# Tuning a minibinder against a UPF0033 domain

The starting design is a 75-residue minibinder that lays a four-stranded sheet against the helices of its target, a UPF0033 domain-containing protein from Shewanellaceae.

Target sequence: MIIIDLTAYSCPYPLVQTKLNLKQLAVGDKMQLLLSDPGSRQDVPAYLKKTAYPFEIIDDNAQLLSIIVSVI

Starting binder: GLLVFEEGEPEEVLKEAVEFLKEDKSPRLKILVSYEIVEKDGLREKLIAAAKKYLPGRIIEEFEEEDFFLLFVRN

A model of the two together, with the target as the first chain:
Amino acid sequence: MIIIDLTAYSCPYPLVQTKLNLKQLAVGDKMQLLLSDPGSRQDVPAYLKKTAYPFEIIDDNAQLLSIIVSVI
Amino acid sequence: GLLVFEEGEPEEVLKEAVEFLKEDKSPRLKILVSYEIVEKDGLREKLIAAAKKYLPGRIIEEFEEEDFFLLFVRN
């Protein structure tokens, strides 16, 4: 499982990187995303829901959103 | 707000995007469209024009990748 640290980036870069990384993964793969930008913390889960990628929230606090996304 | 189009016809995409731009007053709006769709019927230019029309004075940023286009409309 790869870990993609996007905490240094602001909207809309984390959303762009999420889509690009999903394109590179195969069915059955997972990746962990680390997000800090408030806009991206809203947009990335919203994108995953709209495109039906399952994800699990691992950490959700004031400094960090950590999620695991599955390719199905 | 975020609006996503992975499939659909350009005219339908534009219609829905116009409603989104008219109704969503969030300070940061994103419209993501697959490249295949956005390059048909001048849709890219029409989306930009719609953003300028319905959200005047906002900063418009375009992000183009190999297989998608992202229009970012912000304060």

At one side of the sheet, binder L2 and V4 rest against target Y47. Binder F63, L70 and F72 gather around target P12, while binder F68 covers target V16, K19 and L20. Salt bridges link the binder to target K19, K23 and D43.

All structures here are models, and every effect on binding is an estimate that no experiment has checked. Each variant is made from, and compared with, the current lead, meaning the best design so far.

## The sheet face and its loops

What happens with E6I and F63L, given that binder E6 pairs with target K19 and touches T51, while binder F63 touches target P12? Predicted affinity falls sharply, and no reliable bound arrangement emerges. Losing the salt bridge is a plausible cause, although this variant cannot separate the replacements.

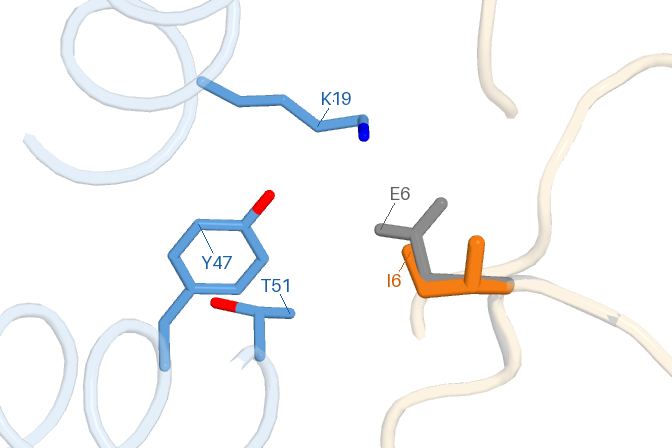
E6I is overlaid on the earlier pose, with the old side chain gray, the new one orange, and target K19, Y47 and T51 blue. Each close-up shows one of several predicted models, with close polar atoms joined by dashes; a bond that most other predictions lack is treated as absent in the text.

Binder K30 touches target C11 and pairs with D43, and binder F68 covers target V16, K19 and L20: how do K30R and F68E fare? Computed binding goes down steeply, leaving the binder's placement uncertain. Arginine preserves the charge, so suspicion falls on putting glutamate against a largely nonpolar patch.

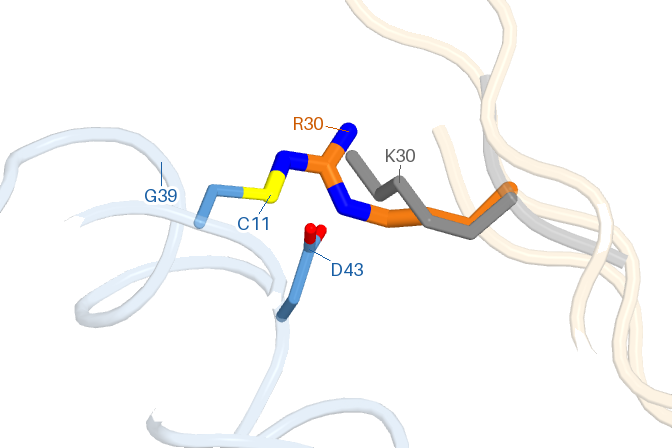
K30R is shown with target C11, G39 and D43.

Does L55S matter, at a binder loop position with no lasting target contact? The predicted effect is negative, and the complex cannot be modeled with confidence. Interface contacts do not explain this; the leucine may support the binder's own fold.

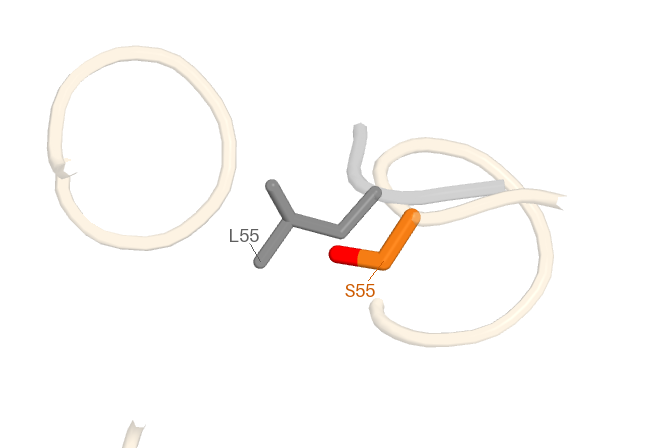
L55S is shown with no target residue close enough to draw.

What about E66W and F68N, which replace a salt-bridge partner of target K23 and the ring over target V16, K19 and L20? The variant comes out far behind in the prediction, without a dependable binding position. Both polar replacements of F68 suggest a need for hydrophobic bulk, though neither comes alone.

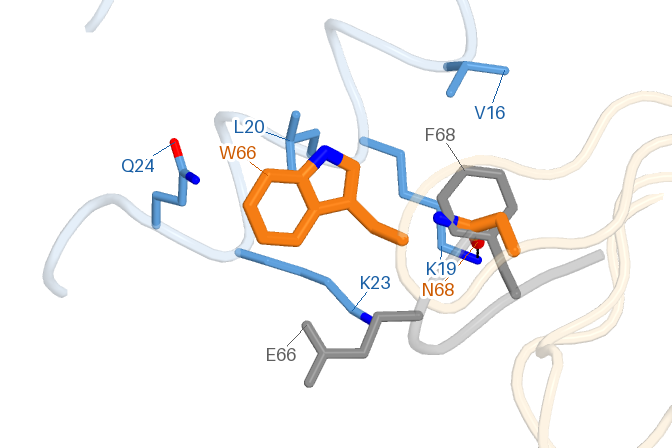
F68N and E66W are shown with target V16, K19, L20, K23 and Q24.

## The first strand and the loop beyond it

Binder L2 touches target L15 and Y47 and makes a backbone hydrogen bond to K50, while binder V4 touches target Y47 and K50: what do L2V and V4T do? Predicted affinity decreases greatly, and no convincing complex forms in the model. A shorter side chain and a more polar one probably cover the tyrosine less well.

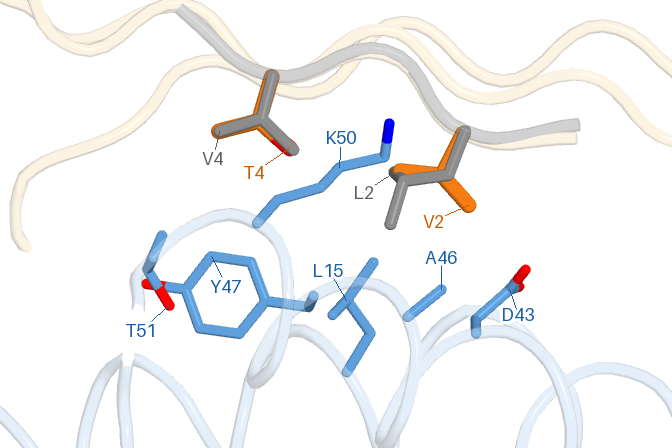
L2V and V4T are overlaid on the earlier pose near target L15, A46, Y47 and K50.

How does E6A alone fare, replacing the glutamate that meets target K19 and T51? The predicted effect is strongly negative, again with no trustworthy placement. This isolates E6 as important, most likely because its carboxylate pairs with the lysine. The starting design remains the current lead.

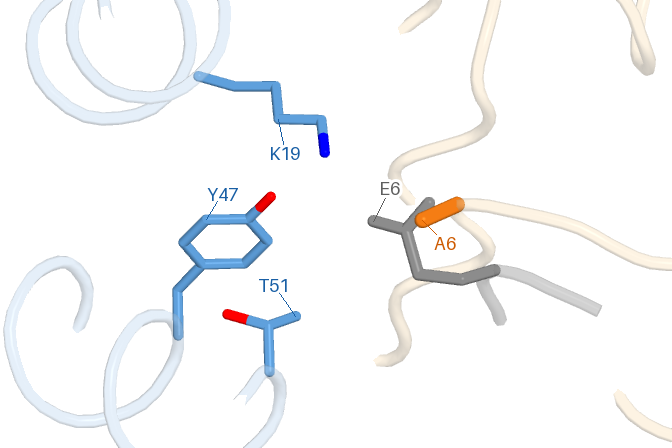
E6A is shown with target K19, Y47 and T51.

## An outlying loop and the central strands

What follows from G42N, where the binder's glycine makes no consistent target contact? Predicted affinity rises, and the variant becomes the current lead. N42 also stays off the target, but binder E6 gains a hydrogen bond to target Y47, and binder S34 gains one to target K19. Some packing is lost elsewhere. Any benefit seems indirect, perhaps through the loop's shape.

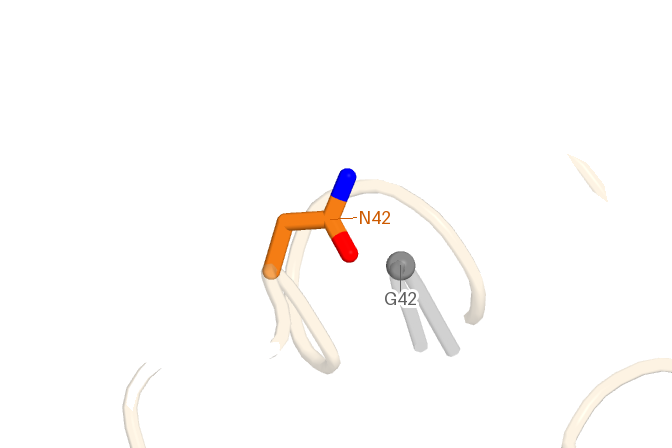
G42N is shown with the old binder overlaid on the new pose and no target residue nearby.

Binder S34 now hydrogen-bonds to target K19, and binder F72 touches target C11, P12 and L15: where do S34D and F72Y take the design? Computed binding goes up, and both replacements are kept. D34 forms a salt bridge with target K19, while Y72 keeps the C11 and P12 contacts but not L15. A second acid beside the lysine is an appealing explanation, but the tyrosine could also contribute.

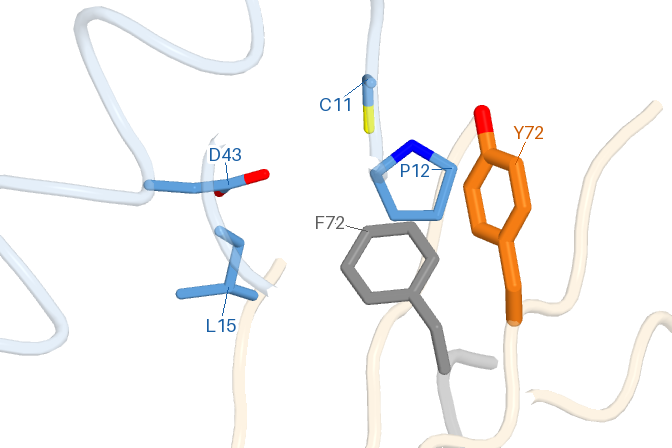
F72Y is shown with target C11, P12, L15 and D43.

What is the effect of V4K with Y72F, where the valine lies against target Y47 and K50 and the binder's tyrosine against target C11 and P12? Predicted affinity falls steeply, and the binding position becomes uncertain. Earlier leads tolerate F72, so the likelier cause is the new positive charge beside target K50.

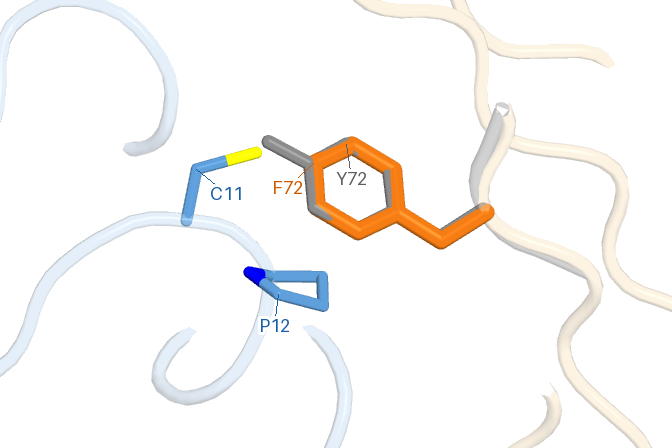
Y72F is overlaid on the earlier pose beside target C11 and P12.

Binder K25 has no stable target contact, whereas binder K30 touches target C11 and pairs with D43: how do K25R and K30I compare? They come out ahead in the prediction and join the current lead. R25 stays off the target, and I30 nestles against target L15 and D43. Binder R28 takes over the salt bridge to D43 and also reaches target G39 and Q42. The design plausibly gains hydrophobic packing without giving up the charge pair, though neither replacement is tested alone.

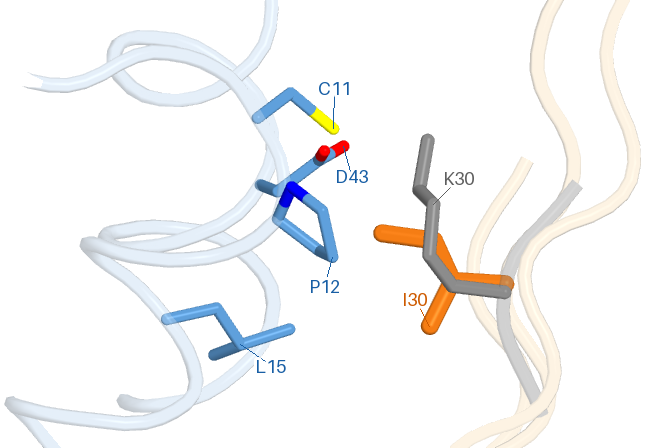
K30I is shown with target C11, P12, L15 and D43.

## The edges of the sheet and nearby loops

What does R28Q do, when this arginine hydrogen-bonds to target Q42 and the G39 backbone and pairs with D43? Computed binding goes down sharply. The glutamine only grazes target C11, and binder L2, V4 and L70 lose some packing. Shorter and uncharged, it apparently cannot sustain the arginine's network.

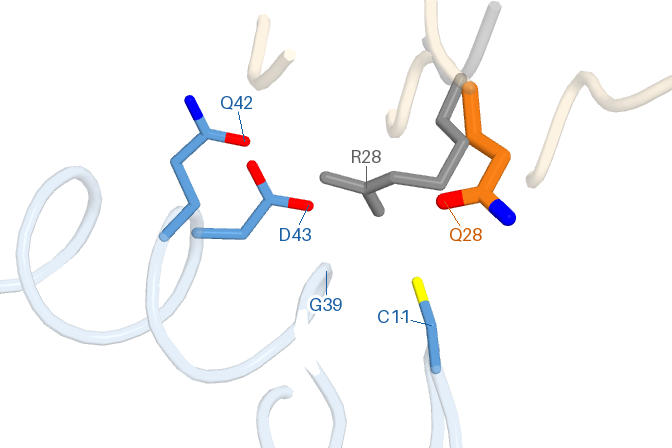
R28Q is shown with target C11, G39, Q42 and D43.

Neither binder E62 nor E66 holds a regular target contact in the current lead, so what comes of E62V and E66P? Predicted affinity decreases greatly. Neither new residue engages the target, yet binder L2 and V4 lose packing and R28 loses its hydrogen bond to target Q42. Proline may distort the loop and shift the sheet, but the cause is unresolved.

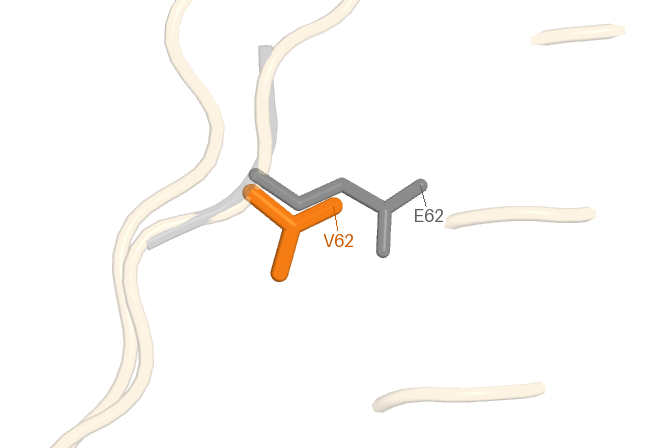
E62V is shown with no target residue within drawing range.

How does the binder respond to N42G and A49E, at loop and helix positions that lack persistent target contacts? Predicted affinity is essentially unchanged, and the current lead keeps N42 and A49. The new residues also stay off the target. N42 may matter less in this background, or A49E may offset its loss.

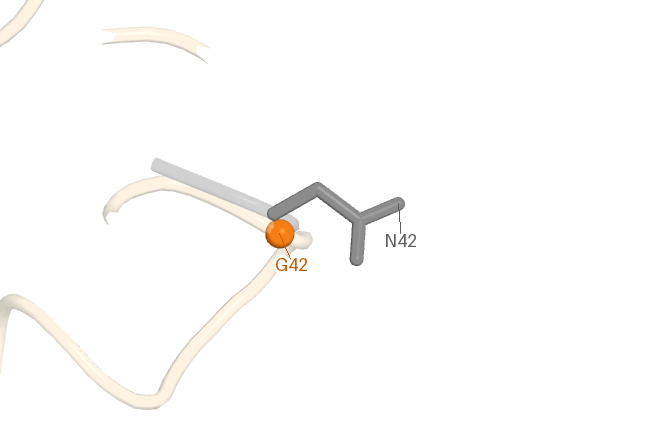
N42G is shown with no target residue nearby.

Binder L2 now touches target A46, Y47 and K50, and binder F63 touches target P12: what happens with L2K and F63W? The pair comes out far behind in the prediction. W63 spreads across target P12, Y13 and V16, but binder K2 makes no lasting contact and V4 loses its packing, while binder L3 meets target A46 and Y47. The lysine probably dislodges the first strand from its nonpolar seat.

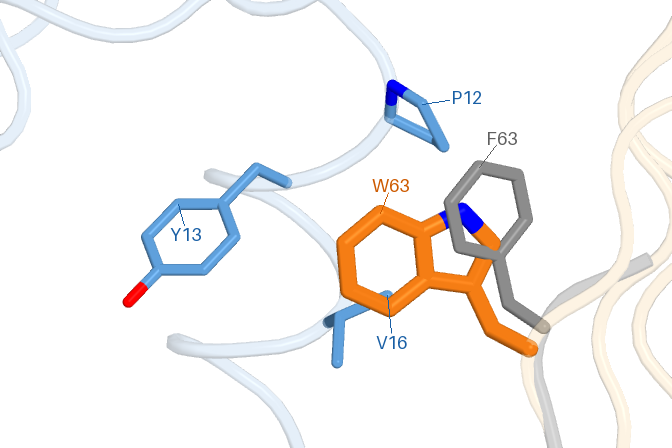
F63W from the paired variant is shown with target P12, Y13 and V16.

And F63W alone, changing only that ring against target P12? The predicted effect is negative, though less so than with L2K. W63 touches target P12 and Y13, but first-strand packing thins and binder R28 lets go of target Q42. The larger ring may gain local contact at the expense of the overall fit.

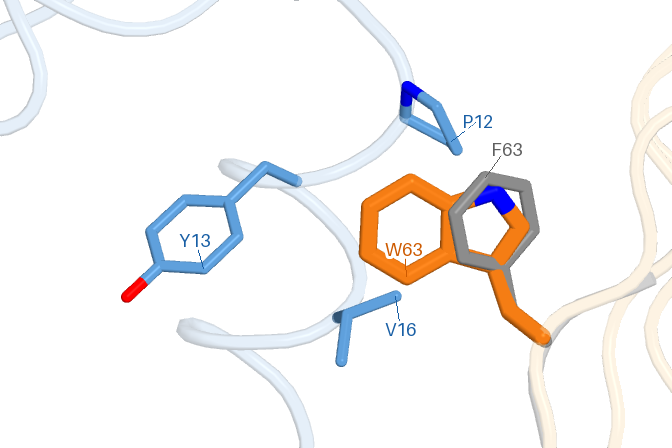
F63W alone is shown with target P12, Y13 and V16.

What does R28Y make of the arginine's site at target G39, Q42 and D43? Predicted affinity falls, and the current lead stands. Y28 touches target C11 and hydrogen-bonds to D43 and the G39 backbone, but the salt bridge and the Q42 bond are gone. This partial substitute may explain why tyrosine costs less than glutamine.

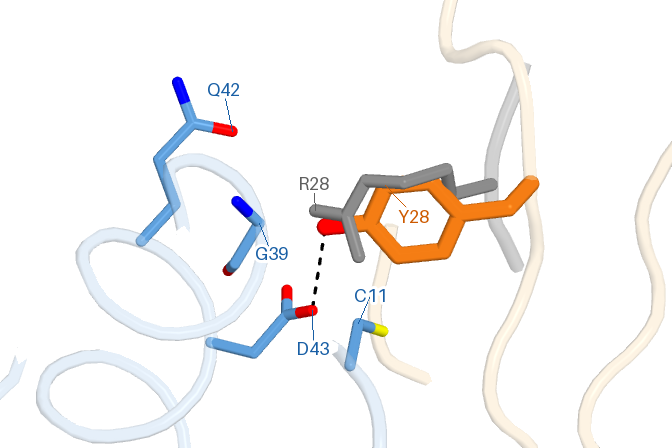
R28Y is shown with target C11, G39, Q42 and D43.

## The whole interface

The best design carries K25R, K30I, S34D, G42N and F72Y. It comes out far ahead of the start in the prediction, with a confidently modeled interface.

Final binder: GLLVFEEGEPEEVLKEAVEFLKEDRSPRLIILVDYEIVEKDNLREKLIAAAKKYLPGRIIEEFEEEDFFLLYVRN

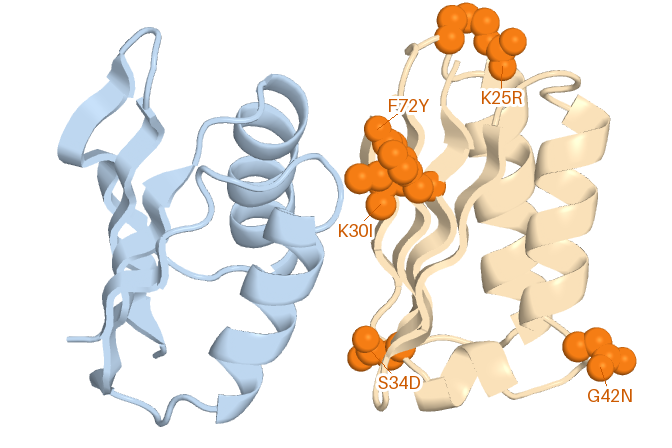
The final complex shows the target in pale blue and the binder in pale orange, with side chains that differ from the start as orange spheres.

The predictions favor a hydrophobic sheet face bordered by matching charges. Binder L2 and V4 supply aliphatic packing around target Y47, and binder I30, L32 and L70 cover target L15. Aromatic rings suit binder position 68, over target V16 and L20, and positions 63 and 72, around target P12.

Among polar contacts, the models favor glutamate at binder position 6 for target K19 and arginine at position 28 for target G39, Q42 and D43, each supported by single replacements. Binder D34 and D67 add acids facing target K19 and K23, with less direct evidence.

The predictions argue against neutral replacements at binder positions 6 and 28, tryptophan at 63 and serine at 55. Paired variants also cast doubt on lysine at 2 or 4, polar residues at 68, and valine at 62 combined with proline at 66.